# A nanobody interface on a DUF3892 protein

An exposed tryptophan near the N terminus marks this site on the target, a DUF3892 domain-containing protein from the TACK group. The binder is a nanobody. Every structure and binding outcome here comes from prediction, with nothing measured.

Target sequence: MGKWADYLISAVKYDTKNRIIQVRQHQDFGEKIDEGEIIDRDTLTSNLKHGKTYMTVFSSNNNWKPGDYVRIVKMSGSYSIRTDSNKVEHDNLKFVLELE

Starting nanobody: EVQLVESGGGLVQAGGSLRLSCAASGRTSSIGMMGWFRQAPGKERTFVARIIWDSGSTYYADSVKGRFTISRDNAKNTVYLQMNSLKPEDTAIYYCAALAVFPGGELRTYWGQGTQVTVSS

The predicted pose of the binder on its target:
Amino acid sequence: MGKWADYLISAVKYDTKNRIIQVRQHQDFGEKIDEGEIIDRDTLTSNLKHGKTYMTVFSSNNNWKPGDYVRIVKMSGSYSIRTDSNKVEHDNLKFVLELE
Amino acid sequence: EVQLVESGGGLVQAGGSLRLSCAASGRTSSIGMMGWFRQAPGKERTFVARIIWDSGSTYYADSVKGRFTISRDNAKNTVYLQMNSLKPEDTAIYYCAALAVFPGGELRTYWGQGTQVTVSS
């Protein structure tokens, strides 16, 4: 069915080195979007590498807004998970709600 | 409730152009982005383009990049799809869609009724 992305990300947790530990993802079925589940970085990475599409949603001034598509940014011998294309080792989903 | 009404579909020769419109009404303050999908006969509905309401950031399916342009009118809660260099494979029912984002993170997609685009060779 028609969908915005395979998944939407509504929340993220980072470690002390700014690497994603977990995200809350919601599967987009087209006609509905599910209530979400927590997945770890390895699962997120595997899905992205297998061509699954992810888009972020976040809160700004008490309004929830869609963000951007998530990508793997490759560098020599490493990668990061980001919504921009900056070639840095830190993950960054910009403005997505942080899990406690 | 969000209601979406498409217009602008029709019959056009290959190489021609059409402009689709989609007007949103109802609880439009909850709309985070709007976009277009299409469904060819016997096929699943597929993504075409979307625009994020606040930023104006756009994204296109590979099959339409460089030929289609999505845009919006800030005052009218309306999005447009300018379709140029049309091909017979663009023949489909085109659906407007809106992603609403509600307090607490609830997400819901609203759909229009669809408008037929037919591209003859």

Residues are numbered sequentially along each chain, with no antibody numbering scheme. At the start, the target's Trp4 is surrounded by the binder's Met33 (CDR1), Phe37 (framework), Arg50 (CDR2), and Ala97, Leu99 and Thr109 (CDR3). Each step mutates the parent, meaning the best design so far, and is judged against it. All mutations are in the binder.

## CDR3 and the rim of the Trp4 site

In step 1, the binder carrying I52L, F102G and T109I is predicted to underperform the parent. In the parent, CDR2 Ile52 rests on the target's Pro66, CDR3 Phe102 grazes its Trp64, and Thr109 hydrogen-bonds to its Trp4. Isoleucine lacks threonine's hydroxyl, which may matter, but the variant has no reliable pose in which to check.

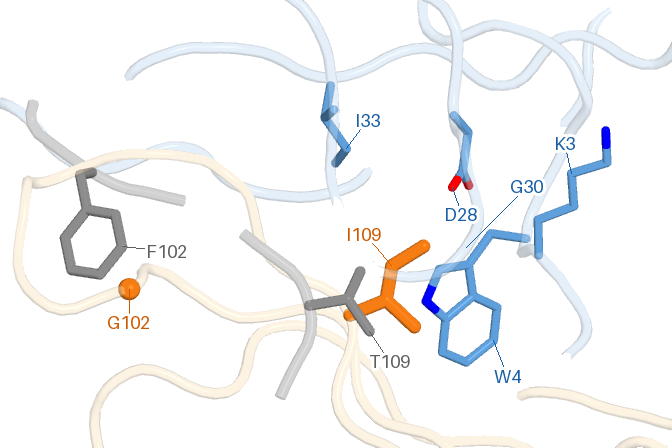
T109I and F102G, with old side chains in gray, new ones in orange, and target residues including Trp4, Asp28 and Ile33 in blue. Here and below, any dashes link polar atoms that lie close in one sampled model; some don't hold up in repeat predictions, and the text doesn't count them.

In step 2, V101M with T109N makes predicted binding stronger. CDR3 Met101 keeps valine's contact with the target's Trp64. Asn109 still hydrogen-bonds to target Trp4, and its amide, both donor and acceptor, also reaches Asp28 and the Gly30 backbone while lying against Ile33. Framework Trp111 gains a hydrogen bond to that Gly30 backbone too. This wider polar network plausibly helps, and both mutations carry forward.

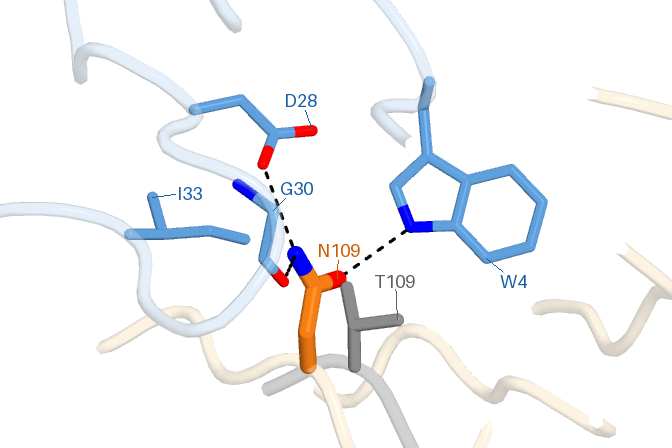
T109N with target Trp4, Asp28, Gly30 and Ile33.

## CDR1 beside Trp64 and Pro66

In step 3, G32A with R50N makes the binder a poorer predicted partner than the parent. CDR1 Gly32 lies at the edge of the target's Trp64 and Pro66, while Arg50 leans on its Trp4. The variant cannot be placed reliably. An added methyl group could crowd the loop, or the shorter asparagine could leave the indole less covered.

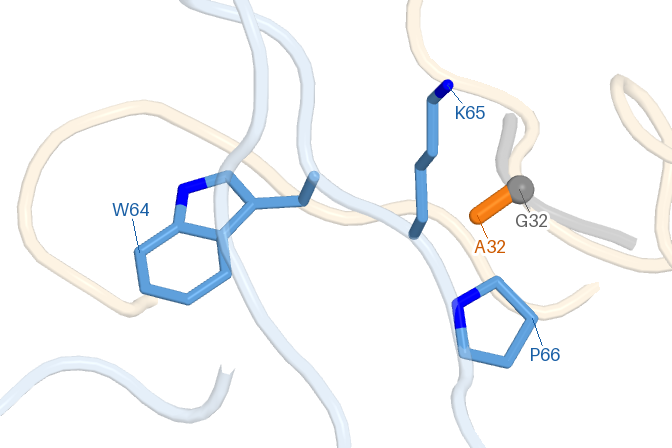
G32A with target Trp64, Lys65 and Pro66.

Step 4, G32Q with L99I, is a large predicted regression. The parent's Leu99 touches the target's Trp4, Leu8 and Trp64. Isoleucine keeps the hydrophobicity but branches nearer the backbone, and glutamine adds a long side chain where there was none. Either might disturb the fit, and no dependable pose emerges to distinguish them.

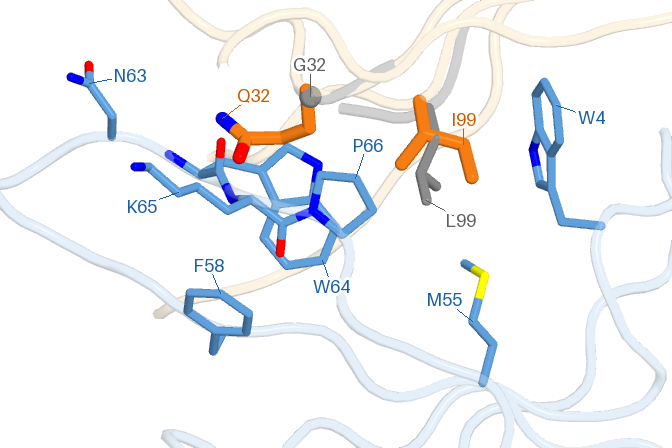
L99I and G32Q laid onto the parent's pose, with target residues including Trp4, Trp64 and Pro66.

In step 5, the predicted effect of G32F with A100G is to weaken binding sharply. Both positions only brush the target's Trp64 in the parent, and the variant's placement is uncertain. A phenyl ring may be too much for this part of CDR1, while glycine may loosen CDR3.

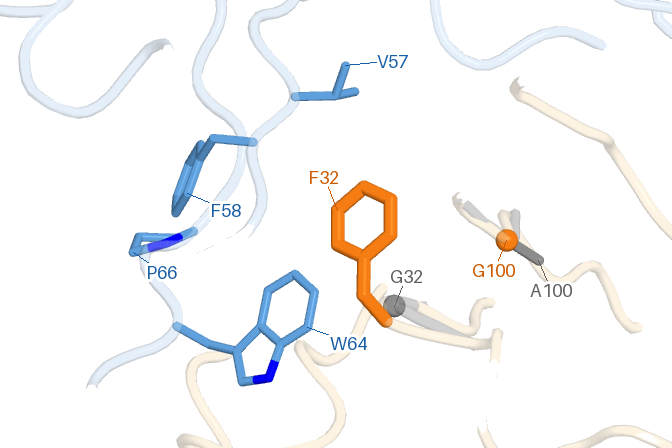
G32F and A100G with target Val57, Phe58, Trp64 and Pro66.

In step 6, modeling suggests that with G32S and N109T the binder loses much of its affinity. No trustworthy pose results. Threonine removes the amide that reaches the target's Asp28 and Gly30, and serine adds a side chain near its Pro66. Suspicion falls on replacing Gly32, though that change always has company. The step 2 design remains the parent.

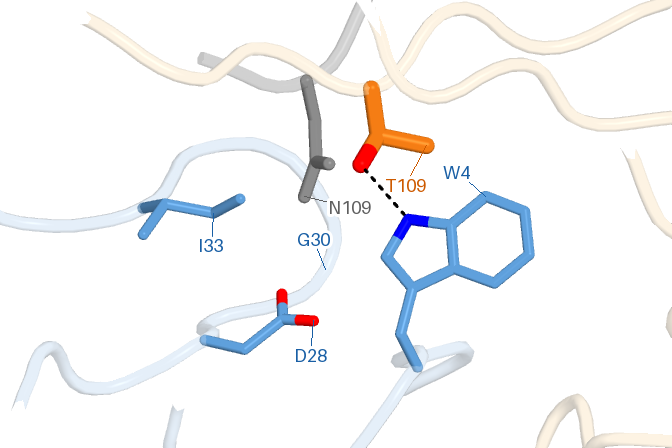
N109T with target Trp4, Asp28, Gly30 and Ile33.

## CDR1 and the CDR3 contact with Asp28

In step 7, the binder carrying M34V and F102A is predicted to outperform the parent. CDR1 position 34 only skims the target's Trp4 before and after, and position 102 has no persistent contact either way. The differences lie elsewhere: the backbone of binder Ser29 hydrogen-bonds to target Asn63, Met101 meets Asn62 and Asn63, and Leu99 and Leu107 leave Leu8. The smaller side chains may let the loops settle differently. Both carry forward.

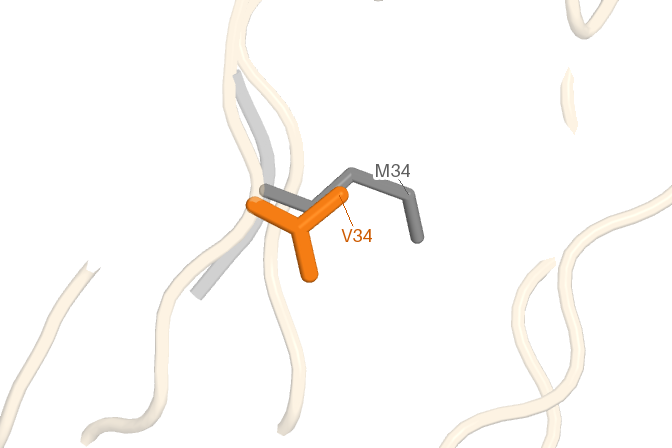
M34V, with no target residue close enough to be drawn.

In step 8, I31M, R108E and N109R together make predicted binding far weaker. In the parent, the backbone of CDR1 Ile31 hydrogen-bonds to the target's Asn63, and CDR3 Arg108 grazes its Ile33. Arginine at 109 could in principle pair with target Asp28, but may be too long for the space asparagine fills. Without a credible pose, the causes stay unresolved.

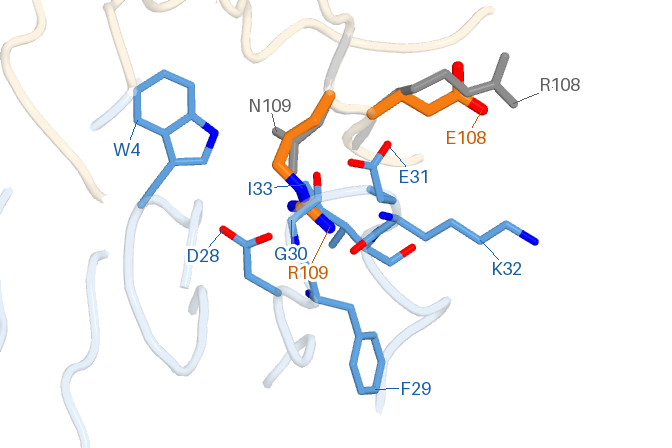
N109R and R108E laid onto the parent's pose, with target residues including Trp4, Asp28, Glu31 and Ile33.

In step 9, N109T alone makes the binder a poorer predicted partner than the parent. Threonine hydrogen-bonds to and rests against the target's Trp4, but gives up Asp28, Gly30 and Ile33. Binder Trp111 also loses contact with target Gly2. In this background asparagine is preferred, probably for its wider reach, and it stays. The milder loss than in step 6 hints that G32S contributed there.

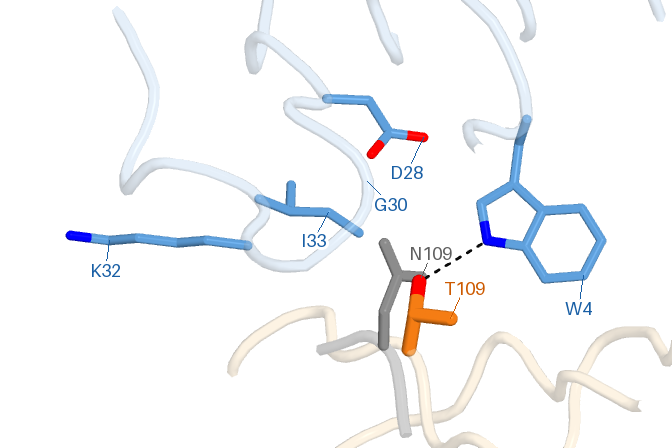
N109T with target Trp4, Asp28, Gly30, Lys32 and Ile33.

## The hydrophobic face from Met55 to His26

Step 10, M33A with M101G, is a large predicted regression. Ala33 still touches the target's Trp4 and Pro66 but no longer reaches Met55. Gly101 keeps only a faint contact with target Trp64, where methionine covers Asn62, Asn63 and Trp64. The binder shifts, and its Leu107 leaves target His26. Removing both long, flexible side chains probably leaves this surface underfilled.

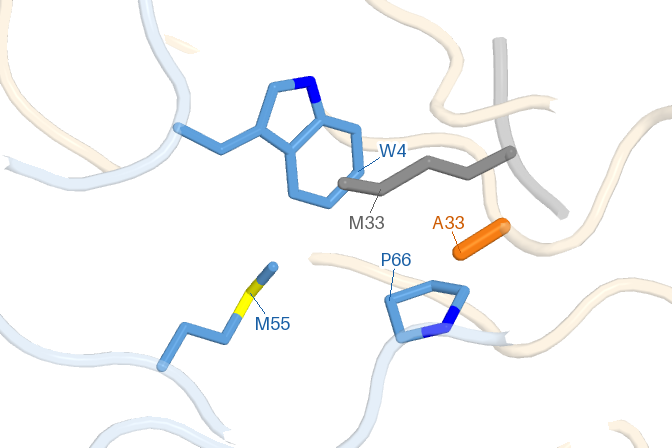
M33A with target Trp4, Met55 and Pro66.

In step 11, the predicted effect of D54I with L99F is to weaken binding greatly. CDR2 Asp54 forms a salt bridge with the target's Lys65, which uncharged isoleucine merely brushes. Phe99 extends beyond target Trp4 to Leu8, Ile33, Val57 and Trp64, yet the added contact does not rescue the pair. The lost charge pairing, a crowded ring, or both could be responsible.

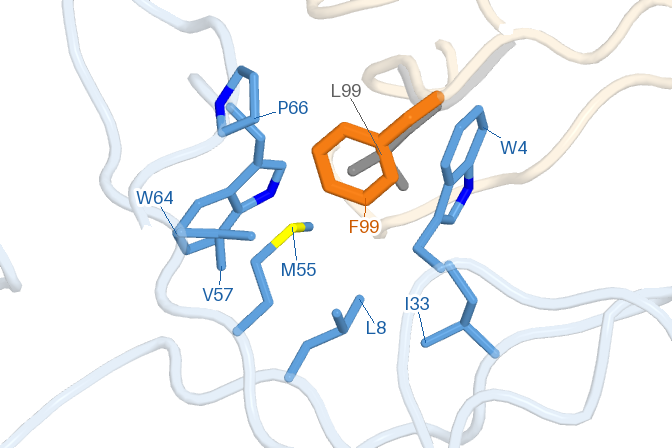
L99F with target residues including Trp4, Leu8, Ile33, Val57 and Trp64.

In step 12, modeling suggests that with L107F the binder gains affinity. CDR3 Leu107 lies on the target's His26, Ile33, Val57 and Trp64. Phenylalanine keeps these and adds the strand residues Leu8 and Ser10, so a flat ring appears to fill this largely nonpolar patch better. Binder Met101 trades target Asn62 and Asn63 for Val57 and Lys65, and Tyr59 meets target Tyr69. The gain belongs to this single mutation, which carries forward.

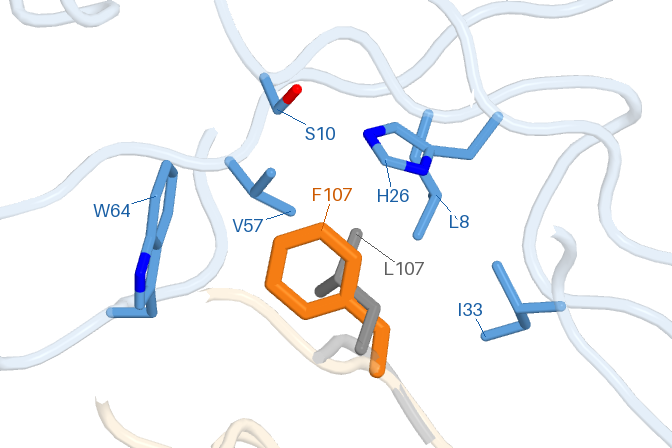
L107F with target Leu8, Ser10, His26, Ile33, Val57 and Trp64.

In step 13, the binder carrying D54R, F107W and N109E is predicted to fall far short of the parent. Its pose is unreliable, and each mutation has a possible fault. Arg54 brings positive charge toward the target's Lys65, Glu109 brings negative charge toward its Asp28, and tryptophan may overfill the patch that suits Phe107.

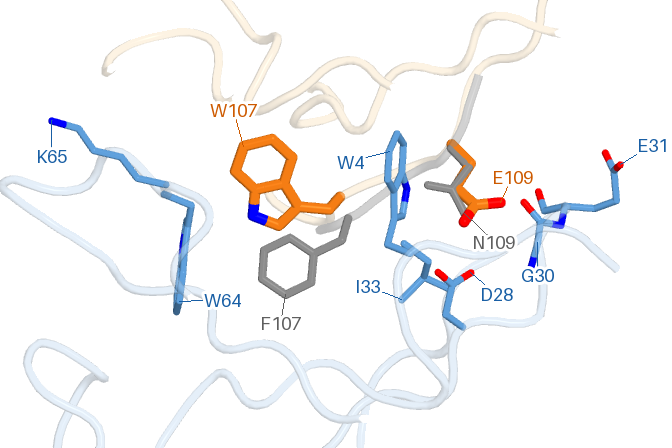
F107W and N109E laid onto the parent's pose, with target residues including Trp4, Asp28, Ile33 and Trp64.

## The loops around Trp64, Pro66 and Tyr69

In step 14, G32P with Y59V makes predicted binding much weaker. Proline restricts the backbone where glycine lies close to the target's Pro66, and valine removes the CDR2 ring that rests on its Tyr69. Both are plausible costs, but the variant has no dependable placement.

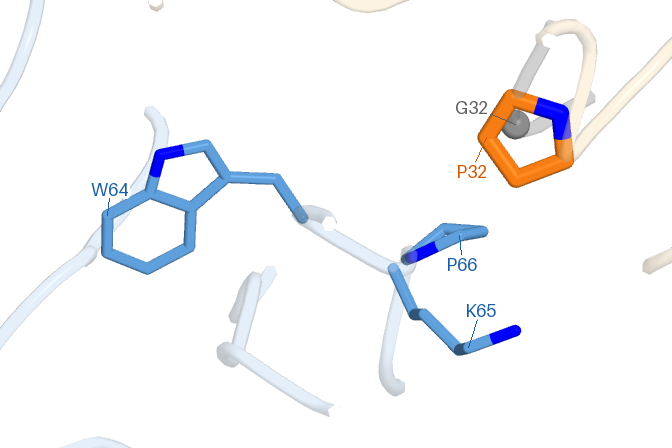
G32P with target Trp64, Lys65 and Pro66.

In step 15, P103V makes the binder a far poorer predicted partner than the parent. The backbone of CDR3 Pro103 hydrogen-bonds to the target's Trp64, whereas valine makes no lasting contact. Binder Met101 loses target Val57 and Lys65, and Tyr59 loses Tyr69, despite new contacts from binder Ser30 and Leu99. A beta-branched residue may reshape the CDR3 tip unfavorably. The step 12 design remains the parent.

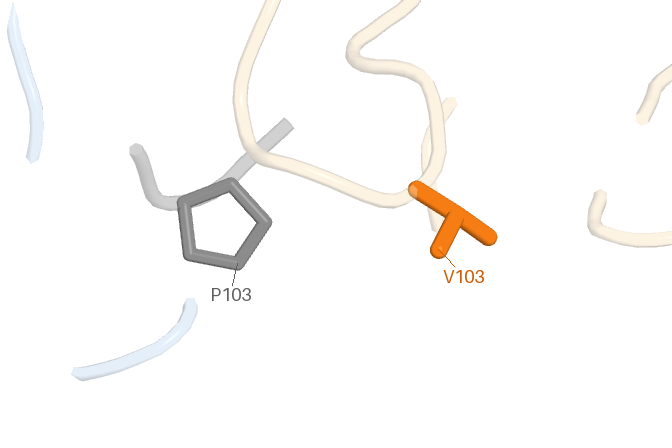
P103V with the parent laid onto the new pose and no target residue close enough to be drawn.

Step 16, combining A102F, P103S and N109T, is a predicted improvement. Phe102 grazes the target's Trp64, as alanine does. Ser103 gives up the backbone hydrogen bond and only skims target Asn62 and Trp64, while Thr109 again confines itself to Trp4. These contacts do not explain the gain. They do suggest that the lost hydrogen bond alone does not account for step 15, and that the preference at 109 may depend on the rest of CDR3. All three mutations carry forward.

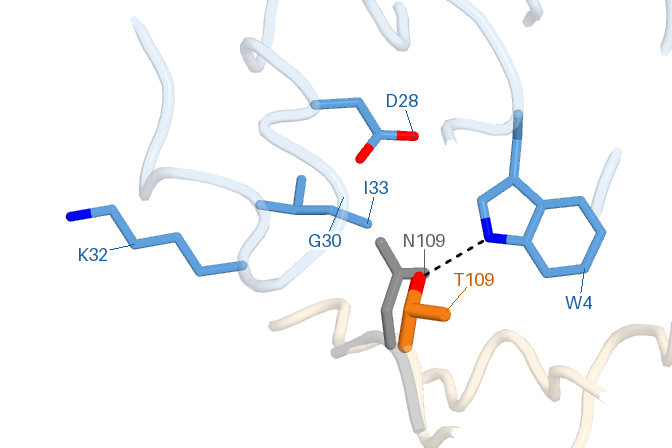
N109T with target Trp4, Asp28, Gly30, Lys32 and Ile33.

In step 17, the predicted effect of L99W is to weaken binding. Leucine touches the target's Trp4, while tryptophan also reaches Met55, Val57, Trp64 and Pro66 and hydrogen-bonds to the Trp64 backbone. But the binder shifts. Its Arg50 gains a salt bridge to target Asp68, while Asp54 loses Lys65, Met101 loses Val57 and Phe107 loses Ser10. The indole seems to win its contacts by displacing useful ones.

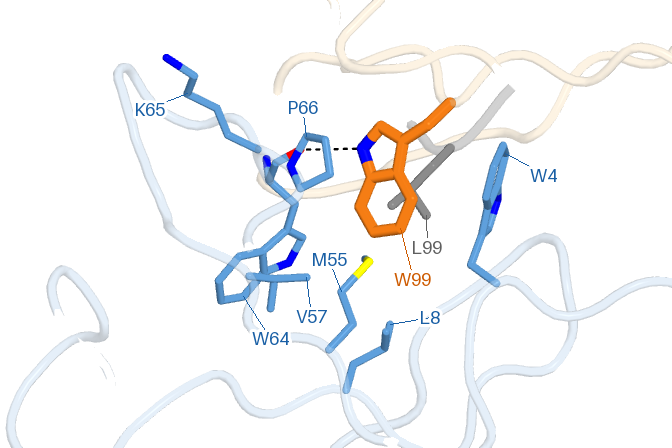
L99W with target residues including Trp4, Met55, Val57, Trp64 and Pro66.

In step 18, modeling suggests that with G32A, L99N and F102E the binder loses a great deal of affinity. Ala32 presses on the target's Pro66, Asn99 sits against its Trp4 and Pro66, and Glu102 has no stable contact. The pose moves, pulling binder Ile52 off target Pro66 and Met101 off Val57 and Trp64. A polar amide in this nonpolar center is a likely liability, though it is not isolated.

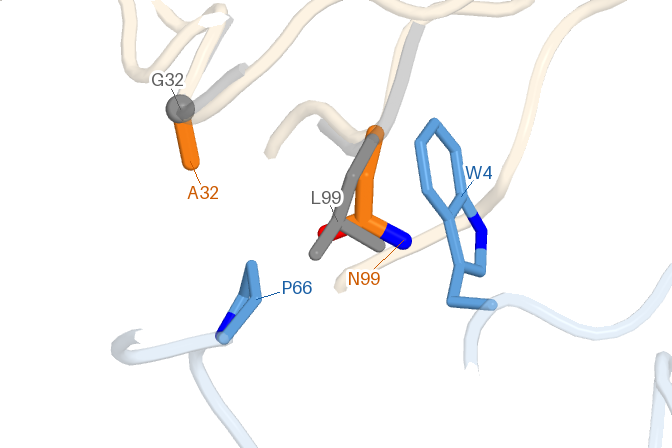
L99N and G32A with target Trp4 and Pro66, the parent laid onto the new pose.

## What the target favors

The best design is that of step 16, which has a confidently modeled interface and is predicted to bind far better than the start. Its net mutations are M34V, V101M, P103S and L107F.

Final nanobody: EVQLVESGGGLVQAGGSLRLSCAASGRTSSIGMVGWFRQAPGKERTFVARIIWDSGSTYYADSVKGRFTISRDNAKNTVYLQMNSLKPEDTAIYYCAALAMFSGGEFRTYWGQGTQVTVSS

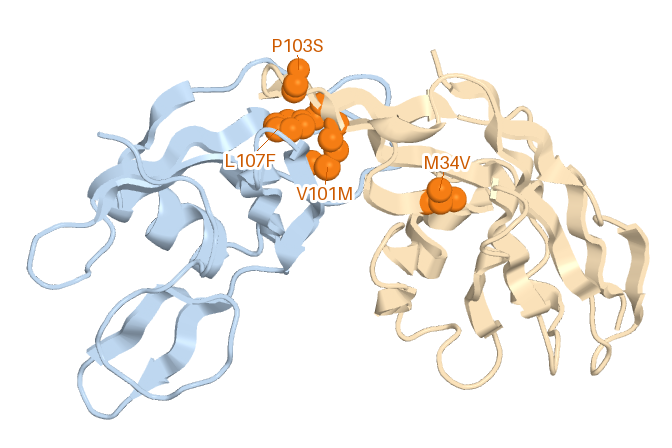
The final complex, with the target in pale blue, the binder in pale orange, and side chains that differ from the start as orange spheres.

The predictions favor enclosing the target's Trp4 with binder Met33, Phe37, Arg50, Ala97 and Leu99, with a small polar residue at 109 to hydrogen-bond to it. Asparagine wins the direct comparison there, but threonine serves in the final loop. Framework Arg45 and Trp111 hold the target's backbone at Gly2 and Gly30.

Across the hydrophobic face, they favor phenylalanine at binder position 107, the clearest single gain, and a flexible methionine at 101 spanning target Val57, Trp64, Lys65 and Pro66. In CDR2, the favored design pairs Ile52 with target Pro66, acidic Asp54 with Lys65, and aromatic Tyr59 with Tyr69.

The predictions disfavor tryptophan at binder position 99 and valine at 103. With less certainty, because these changes come only in combinations, they also disfavor replacing Gly32, other substitutions of Leu99, trimming Met33 and Met101, removing the charge of Asp54, and long charged side chains at 109. Added bulk appears to help where it fills the patch beside target Leu8 and Ser10, and to hurt where it moves the binder out of position around Trp4.